# Design review: an antibody Fv against a nodulation protein

The target was a nodulation protein from Hyphomicrobiales.

Target sequence: MDRGILAAIRLLPNHKKSIQELILRNGDFRTLCTDLVEAEAALERWENSKSPNKEAHCAEYRLIIIGLEAEIRQTFHDK

Starting Fv, numbered sequentially along each chain: VH: QITLKESGPTLVKPTQTLTLTCTVSGFSVAYYAVHWIRQPPGKALEWLGVISAIGDTDYNAAFMSRLTITKDNSKNQVVLTMNNMDPVDTATYYCARTRSLKLFLAYWGQGTLVTVSS VL: DIQMTQSPSSLSASVGDRVTITCKASQDISNNLAWYQQKPGKAPKLLIYDASRRFTGVPDRFSGSGYGTDFTFTISSLQPEDIATYFCQQTLEYPLTFGQGTKLEIK

Modelled complex:
Amino acid sequence: MDRGILAAIRLLPNHKKSIQELILRNGDFRTLCTDLVEAEAALERWENSKSPNKEAHCAEYRLIIIGLEAEIRQTFHDK
Amino acid sequence: QITLKESGPTLVKPTQTLTLTCTVSGFSVAYYAVHWIRQPPGKALEWLGVISAIGDTDYNAAFMSRLTITKDNSKNQVVLTMNNMDPVDTATYYCARTRSLKLFLAYWGQGTLVTVSS
Amino acid sequence: DIQMTQSPSSLSASVGDRVTITCKASQDISNNLAWYQQKPGKAPKLLIYDASRRFTGVPDRFSGSGYGTDFTFTISSLQPEDIATYFCQQTLEYPLTFGQGTKLEIK
Repeated sequence: MDRGILAAIRLLPNHKKSIQELILRNGDFRTLCTDLVEAEAALERWENSKSPNKEAHCAEYRLIIIGLEAEIRQTFHDK
Repeated sequence: QITLKESGPTLVKPTQTLTLTCTVSGFSVAYYAVHWIRQPPGKALEWLGVISAIGDTDYNAAFMSRLTITKDNSKNQVVLTMNNMDPVDTATYYCARTRSLKLFLAYWGQGTLVTVSS
Repeated sequence: DIQMTQSPSSLSASVGDRVTITCKASQDISNNLAWYQQKPGKAPKLLIYDASRRFTGVPDRFSGSGYGTDFTFTISSLQPEDIATYFCQQTLEYPLTFGQGTKLEIK
């Protein structure tokens, strides 16, 4: 199963069938789900980093993830 | 739907300060970085700088001494300030957003032409 | 700074032709390259990211390839609505830098 689909189902577990249907017909929604997976992976990489800029990067990615989650919820709820 | 729109004066005299506002909708500037790019007539695009979701800035070194990018999360606006304008700064100015963490610019404003002349 | 050099600077082709534009980076950028279309008086429109991936809603006739320093953008069968300037951008690091563009005209 696509990692973007899994991320969206994790966020909205009661809407599994609707998510799978929407991803097939809505490329923007599919892109949002993929972006969320990439942002979460980037946050994990920074959390494990020894860089002195670690904390600022983690803070930035946490905000980006909140924004992507909100857009995914809004796209689905508007339907 | 994601939109960005640049607003501000279209004519500026040499030495004056340019202030442009990018107003966005469909997303919050609290959660996304916003970039400024310009394009002199008939020339290549030039990246000016970025303000991140947490409010950190990064500027093109060529403009950094006279360039400031700020934002107001509650108004969903990003503001470009550029001091000491010169006729060579005549360009169309764009604000833009990446789709994700990668640095490709998926969403662009329509742009605003700023002419710098006496 | 990473310099992006694009060729040719202008190109004239017929409807149905295969069109190829190249972009060279001054250093290895892996696949961190985007291609844009810009019509006169309009904002740029993203076509290709990560060197070869089409952005949402972009027709199949647009494609990209390359890795490292040498990149190619292709329109497999030119259409009348494809009149525009095309340019590349490295997406690896700040400052973001762009090719100077290729102006595409139809004969």

All structures were generated by a model, and all effects on binding were predicted from them rather than measured.

## 1. VH positions 26, 30 and 52

The first mutant combined three VH edits: G to K at position 26, A to F at position 30 and S to V at position 52. It was predicted to bind about as tightly as the starting design, which remained the reference. F30 made fuller contact with target L63, while V52 traded serine's hydrogen bond to target E60 for simple packing. K26 found no steady partner, and VH K102 gained a salt bridge to target E38. These gains and losses may have cancelled.

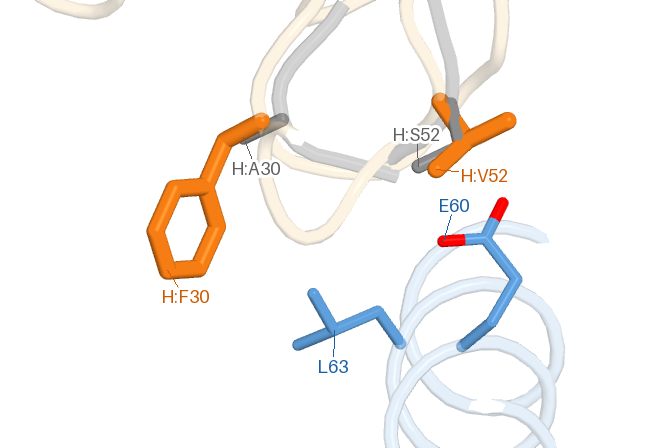
VH S to V at position 52 and A to F at position 30 near target E60 and L63, with old side chains gray, new ones orange and target residues blue. Throughout, dashed lines are the polar contacts of just the one model drawn; the text goes by what most predictions agree on, which may be fewer bonds.

## 2. VH positions 31, 54 and 101

With VH Y to W at position 31, I to N at position 54 and L to D at position 101, the modelled interaction got weaker. The mutant could not be placed reliably. In the reference, Y31 lay against target L63, I66 and G67, I54 against A56, A59, E60 and L63, and L101 against A39, Y61 and I64. Polar replacements probably suited these largely nonpolar surfaces poorly, though no edit was isolated.

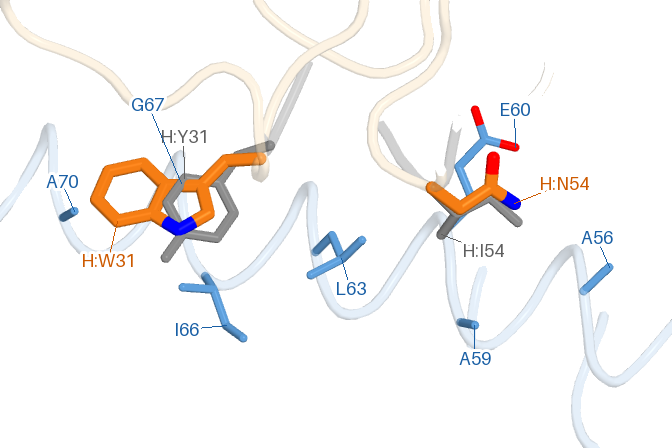
VH Y to W at position 31 and I to N at position 54, with target A59, E60, L63 and I66.

## 3. VH position 53

A to P at position 53 of VH left the prediction about level and was not kept. Proline preserved the contact with target L63 but, lacking a backbone NH, lost alanine's hydrogen bond to target E60. VH S52 and I54 also lost their bonds to E60, suggesting that this network was dispensable here.

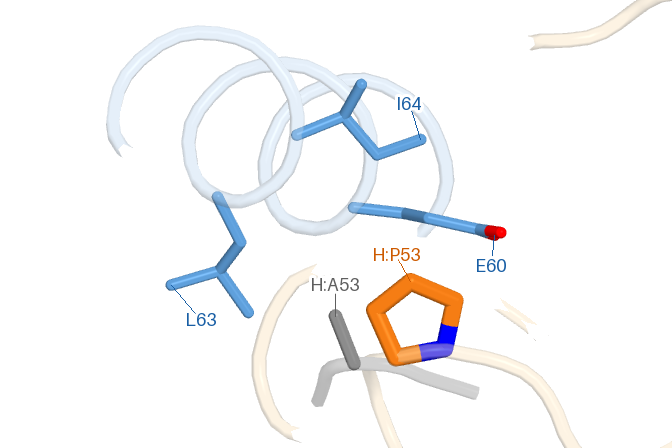
VH A to P at position 53, with target E60, L63 and I64.

## 4. VH positions 32, 97 and 101

This mutant carried VH Y to D at position 32, R to K at position 97 and L to T at position 101, and came out behind in the prediction. Its placement was too uncertain to assign contacts. Y32 had hydrogen-bonded to target E71 and R97 had formed a salt bridge with it, so an aspartate nearby may have been repelled. Threonine also offered less nonpolar surface for target A39, Y61 and I64.

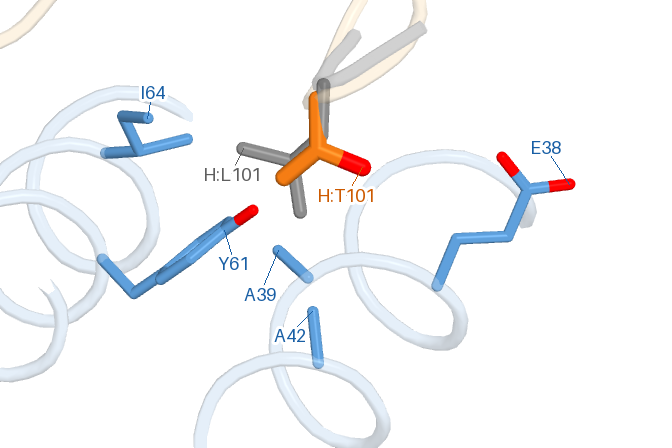
VH L to T at position 101, with the mutant laid onto the reference pose near target A39, Y61 and I64.

## 5. VH position 97

After R to N at position 97 of VH, predicted binding was about the same, and the reference stood. The salt bridge to target E71 disappeared and the pose shifted, bringing VH Y32 against target I64 and VH R99 against target L68. The new packing may have compensated.

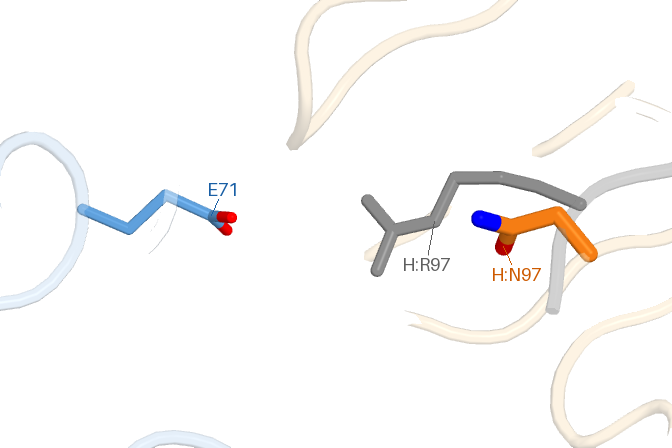
VH R to N at position 97, with target E71.

## 6. VH position 102

The mutant with K to R at position 102 of VH was predicted to bind far more tightly and became the reference. Lysine had made no steady contact, whereas arginine formed a salt bridge with target D35, plausibly helped by a flat guanidinium group that can offer a carboxylate paired hydrogen bonds.

The pose also moved, which may have contributed. VH R99, S100 and L101 gained contacts with target E71, L68 and D35, respectively, while VH Y32 and S52 lost their hydrogen bonds to target E71 and E60.

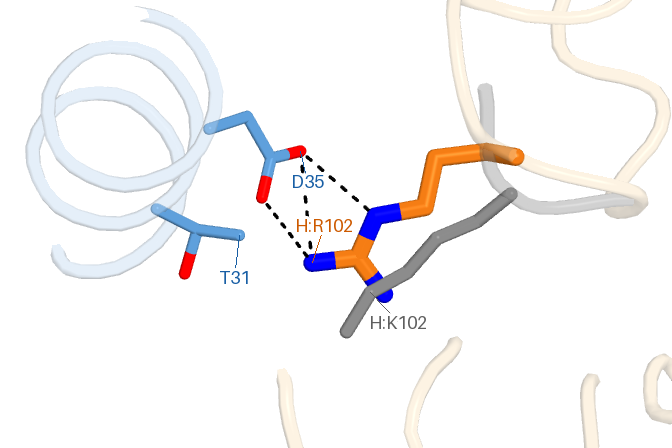
VH K to R at position 102, with the old binder laid onto the new pose near target T31 and D35.

## 7. VH positions 32 and 53, VL position 53

VH Y to H at position 32 and A to P at position 53 were joined by VL R to I at position 53. The mutant came out ahead in the prediction, and all three edits were carried forward. H32 still touched target G67 but gave up tyrosine's hydrogen bond there and its contact with E71. P53 sat more fully against target L63. VL I53 only brushed target G27, D28 and T31, losing arginine's hydrogen bonds to G27 and T31. With so much contact lost, the gain had no clear explanation or single source.

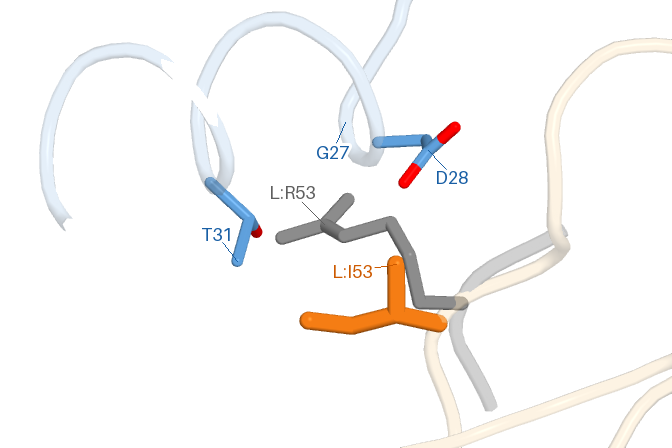
VL R to I at position 53, with target G27, D28 and T31.

## 8. VH position 97

R to K at position 97 of VH was about equal to the reference by the score and was not adopted. Lysine preserved the positive charge and the salt bridge to target E71. VH H32 gained hydrogen bonds to target E71 and the G67 backbone, without evident benefit.

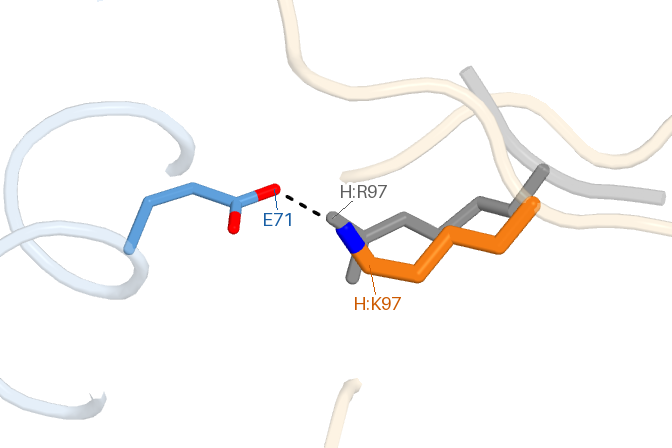
VH R to K at position 97, with target E71.

## 9. VL position 56

With T to N at position 56 of VL, the modelled interaction hardly changed, so threonine stayed. Both small polar residues hydrogen-bonded to target N26 and, through their backbone, to target D28. Threonine's side-chain bond to D28 gave way to packing, while VH Y107 gained a hydrogen bond to target E71.

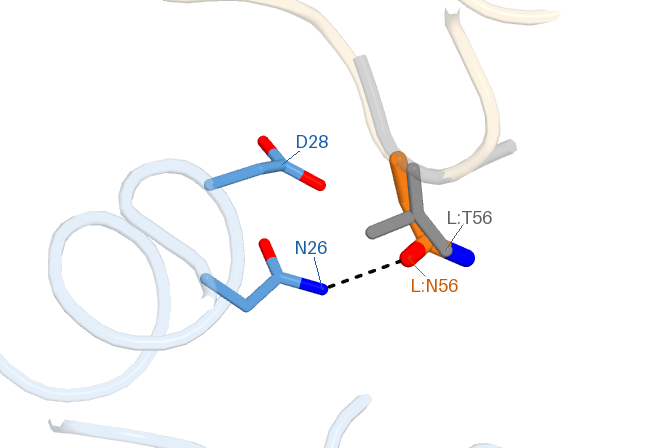
VL T to N at position 56, with target N26 and D28.

## 10. VL position 49

Y to W at position 49, in the VL framework, made the Fv far less likely to bind, by the model. Tyrosine had hydrogen-bonded to target D28 and rested against both D28 and T31. Tryptophan kept a hydrogen bond and the T31 contact but no longer packed against D28, and VH R99 lost contact with target E71. The larger ring probably fitted poorly, though the contact changes were modest for so large a drop.

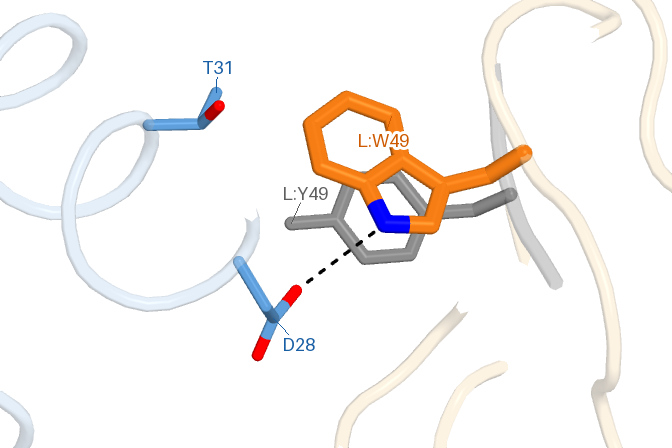
VL Y to W at position 49, with target D28 and T31.

## 11. VH position 100

S to G at position 100 of VH strengthened the modelled interaction, giving a new reference. Serine had pressed against target I64 and L68, which glycine only grazed. Meanwhile VH S52 regained its hydrogen bond to target E60, and VH P53 reached target E60 and I64. Removing a polar side chain from this nonpolar patch may have let CDR-H2 settle closer.

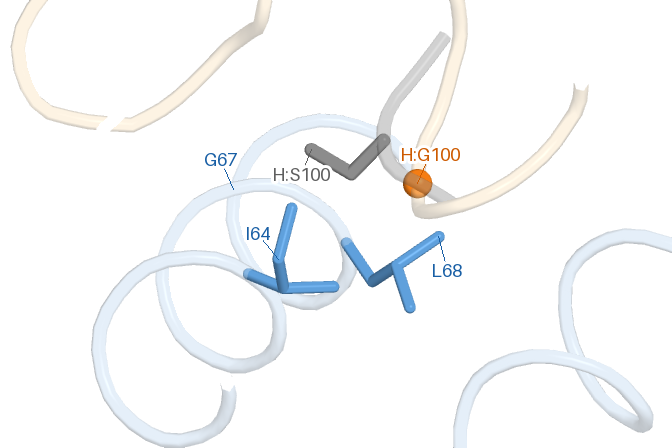
VH S to G at position 100, with target I64, G67 and L68.

## 12. VH positions 31, 32 and 101

Together, VH Y to F at position 31, H to F at position 32 and L to A at position 101 were far inferior by the score. Both phenylalanines added contacts, F31 with target G67 and F32 with target L68 and E71. A101 still touched target Y61 but fell short of I64. Losing leucine's nonpolar bulk was one plausible cost, and crowding the charged E71 with a nonpolar ring was another, but the mutant did not separate them.

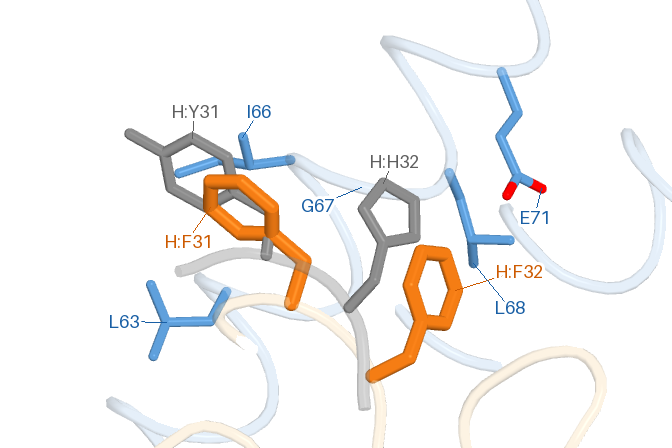
VH Y to F at position 31 and H to F at position 32, with target L63, I66, G67, L68 and E71.

## 13. VH positions 31, 52 and 102

A mutant with VH Y to L at position 31, S to K at position 52 and R to N at position 102 was predicted to bind more weakly. L31 kept the contacts with target L63 and I66 and added G67. K52 lost serine's hydrogen bond and scarcely met target E60, despite their opposite charges. N102 replaced the salt bridge to target D35 with a hydrogen bond. Either polar change could have contributed to the decline.

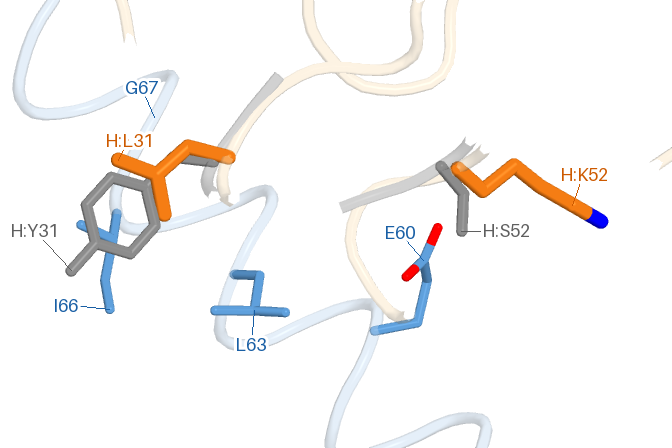
VH Y to L at position 31 and S to K at position 52, with target E60, L63, I66 and G67.

## 14. VL position 55

F to W at position 55 of VL came out even in the prediction and was not kept. Both rings lay against target D28, so this site apparently had room for a larger aromatic but offered it nothing more.

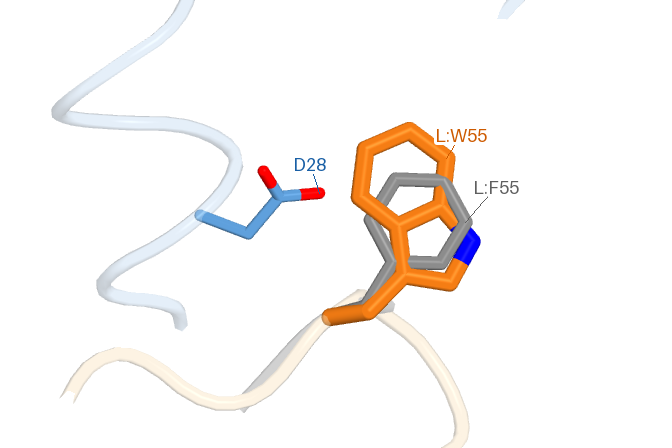
VL F to W at position 55, with target D28.

## 15. VH position 107

Y to F at position 107 of VH left the Fv about as likely to bind, by the model, and the reference was unchanged. Either ring only skimmed target E71, suggesting that the hydroxyl contributed little.

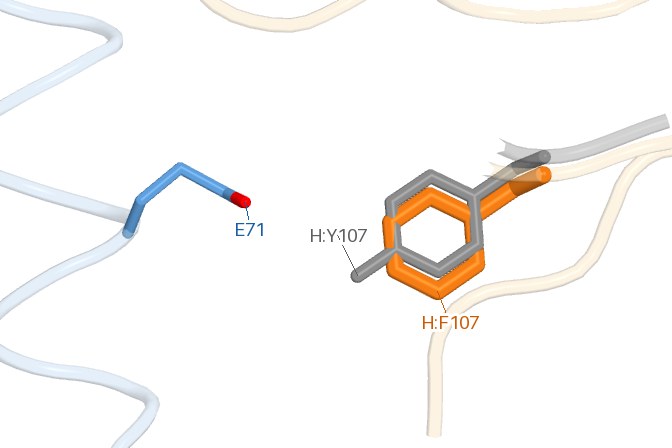
VH Y to F at position 107, with target E71.

## 16. VH positions 100 and 102, VL position 49

VH G to L at position 100 and R to K at position 102 were combined with VL Y to H at position 49. The modelled interaction got much weaker. L100 contacted target I64, G67 and L68, but VH H32 lost its contact with G67, and VH S52 and P53 lost theirs with E60, as though leucine propped the surfaces apart. K102 kept the salt bridge to target D35. VL H49, like tryptophan earlier, hydrogen-bonded to target D28 without packing against it. Any of the three edits may have mattered.

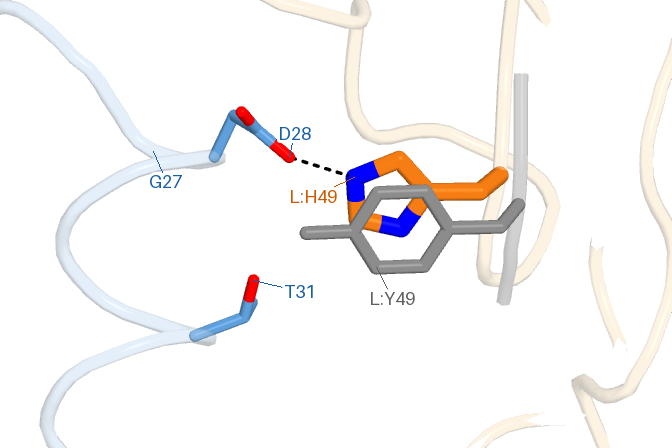
VL Y to H at position 49, with target G27, D28 and T31.

## 17. VL position 53

I to P at position 53 of VL fell behind in the prediction. Isoleucine had rested against target D28 in the reference, whereas proline made no lasting contact. VH R99 gained contacts with D28, but VH P53 and I54 lost interactions with target E60. Proline's constrained backbone may have altered how the whole Fv sat.

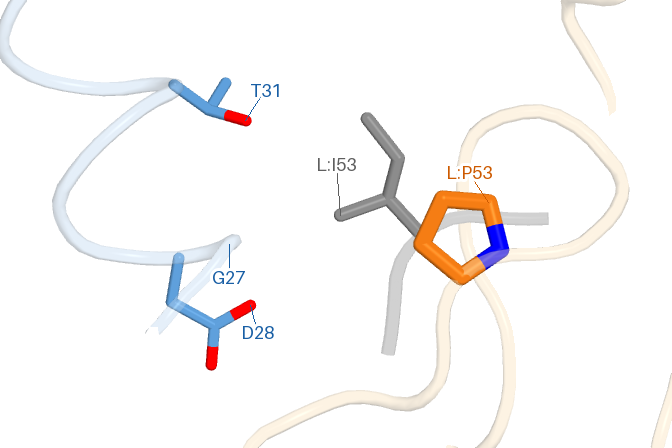
VL I to P at position 53, with target G27, D28 and T31.

## The final design

Mutant 11 was the best overall, with a confidently modelled interface, and was predicted to bind far more tightly than the start. In VH it carried Y to H at position 32, A to P at position 53, S to G at position 100 and K to R at position 102. In VL it carried R to I at position 53.

Final sequence: VH: QITLKESGPTLVKPTQTLTLTCTVSGFSVAYHAVHWIRQPPGKALEWLGVISPIGDTDYNAAFMSRLTITKDNSKNQVVLTMNNMDPVDTATYYCARTRGLRLFLAYWGQGTLVTVSS VL: DIQMTQSPSSLSASVGDRVTITCKASQDISNNLAWYQQKPGKAPKLLIYDASIRFTGVPDRFSGSGYGTDFTFTISSLQPEDIATYFCQQTLEYPLTFGQGTKLEIK

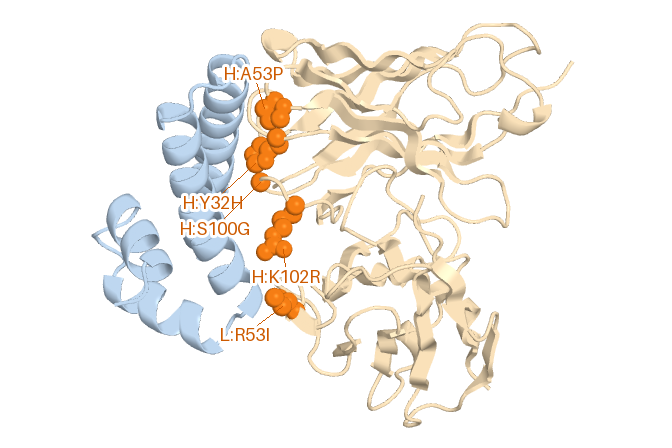
The final complex, with the target pale blue, the binder pale orange and side chains that differ from the start as orange spheres.

## What this target wants from a binder

The predictions favored pairing the acidic residues on the target's helices while covering the nonpolar patch beside them. The clearest preferences were arginine at VH 102 for target D35, tyrosine at VL 49 for target D28 and T31, and glycine at VH 100 opposite target I64 and L68. Combined edits gave less direct support for leucine at VH 101, against target Y61 and I64, and serine at VH 52, bonded to target E60.

Around these, VH Y31, H32, P53 and I54 covered the target helix from A59 to G67. VH R99 formed a salt bridge with target D28, which VL I53, F55 and T56 also contacted. VH 97 and 107 and VL 55 and 56 tolerated the single edits tried.

The predictions argued against tryptophan at VL 49 and proline at VL 53 and, less certainly, against histidine at VL 49, bulk at VH 100 and small or polar residues at VH 101. They appeared to favor a close overall fit above extra contacts at any one position.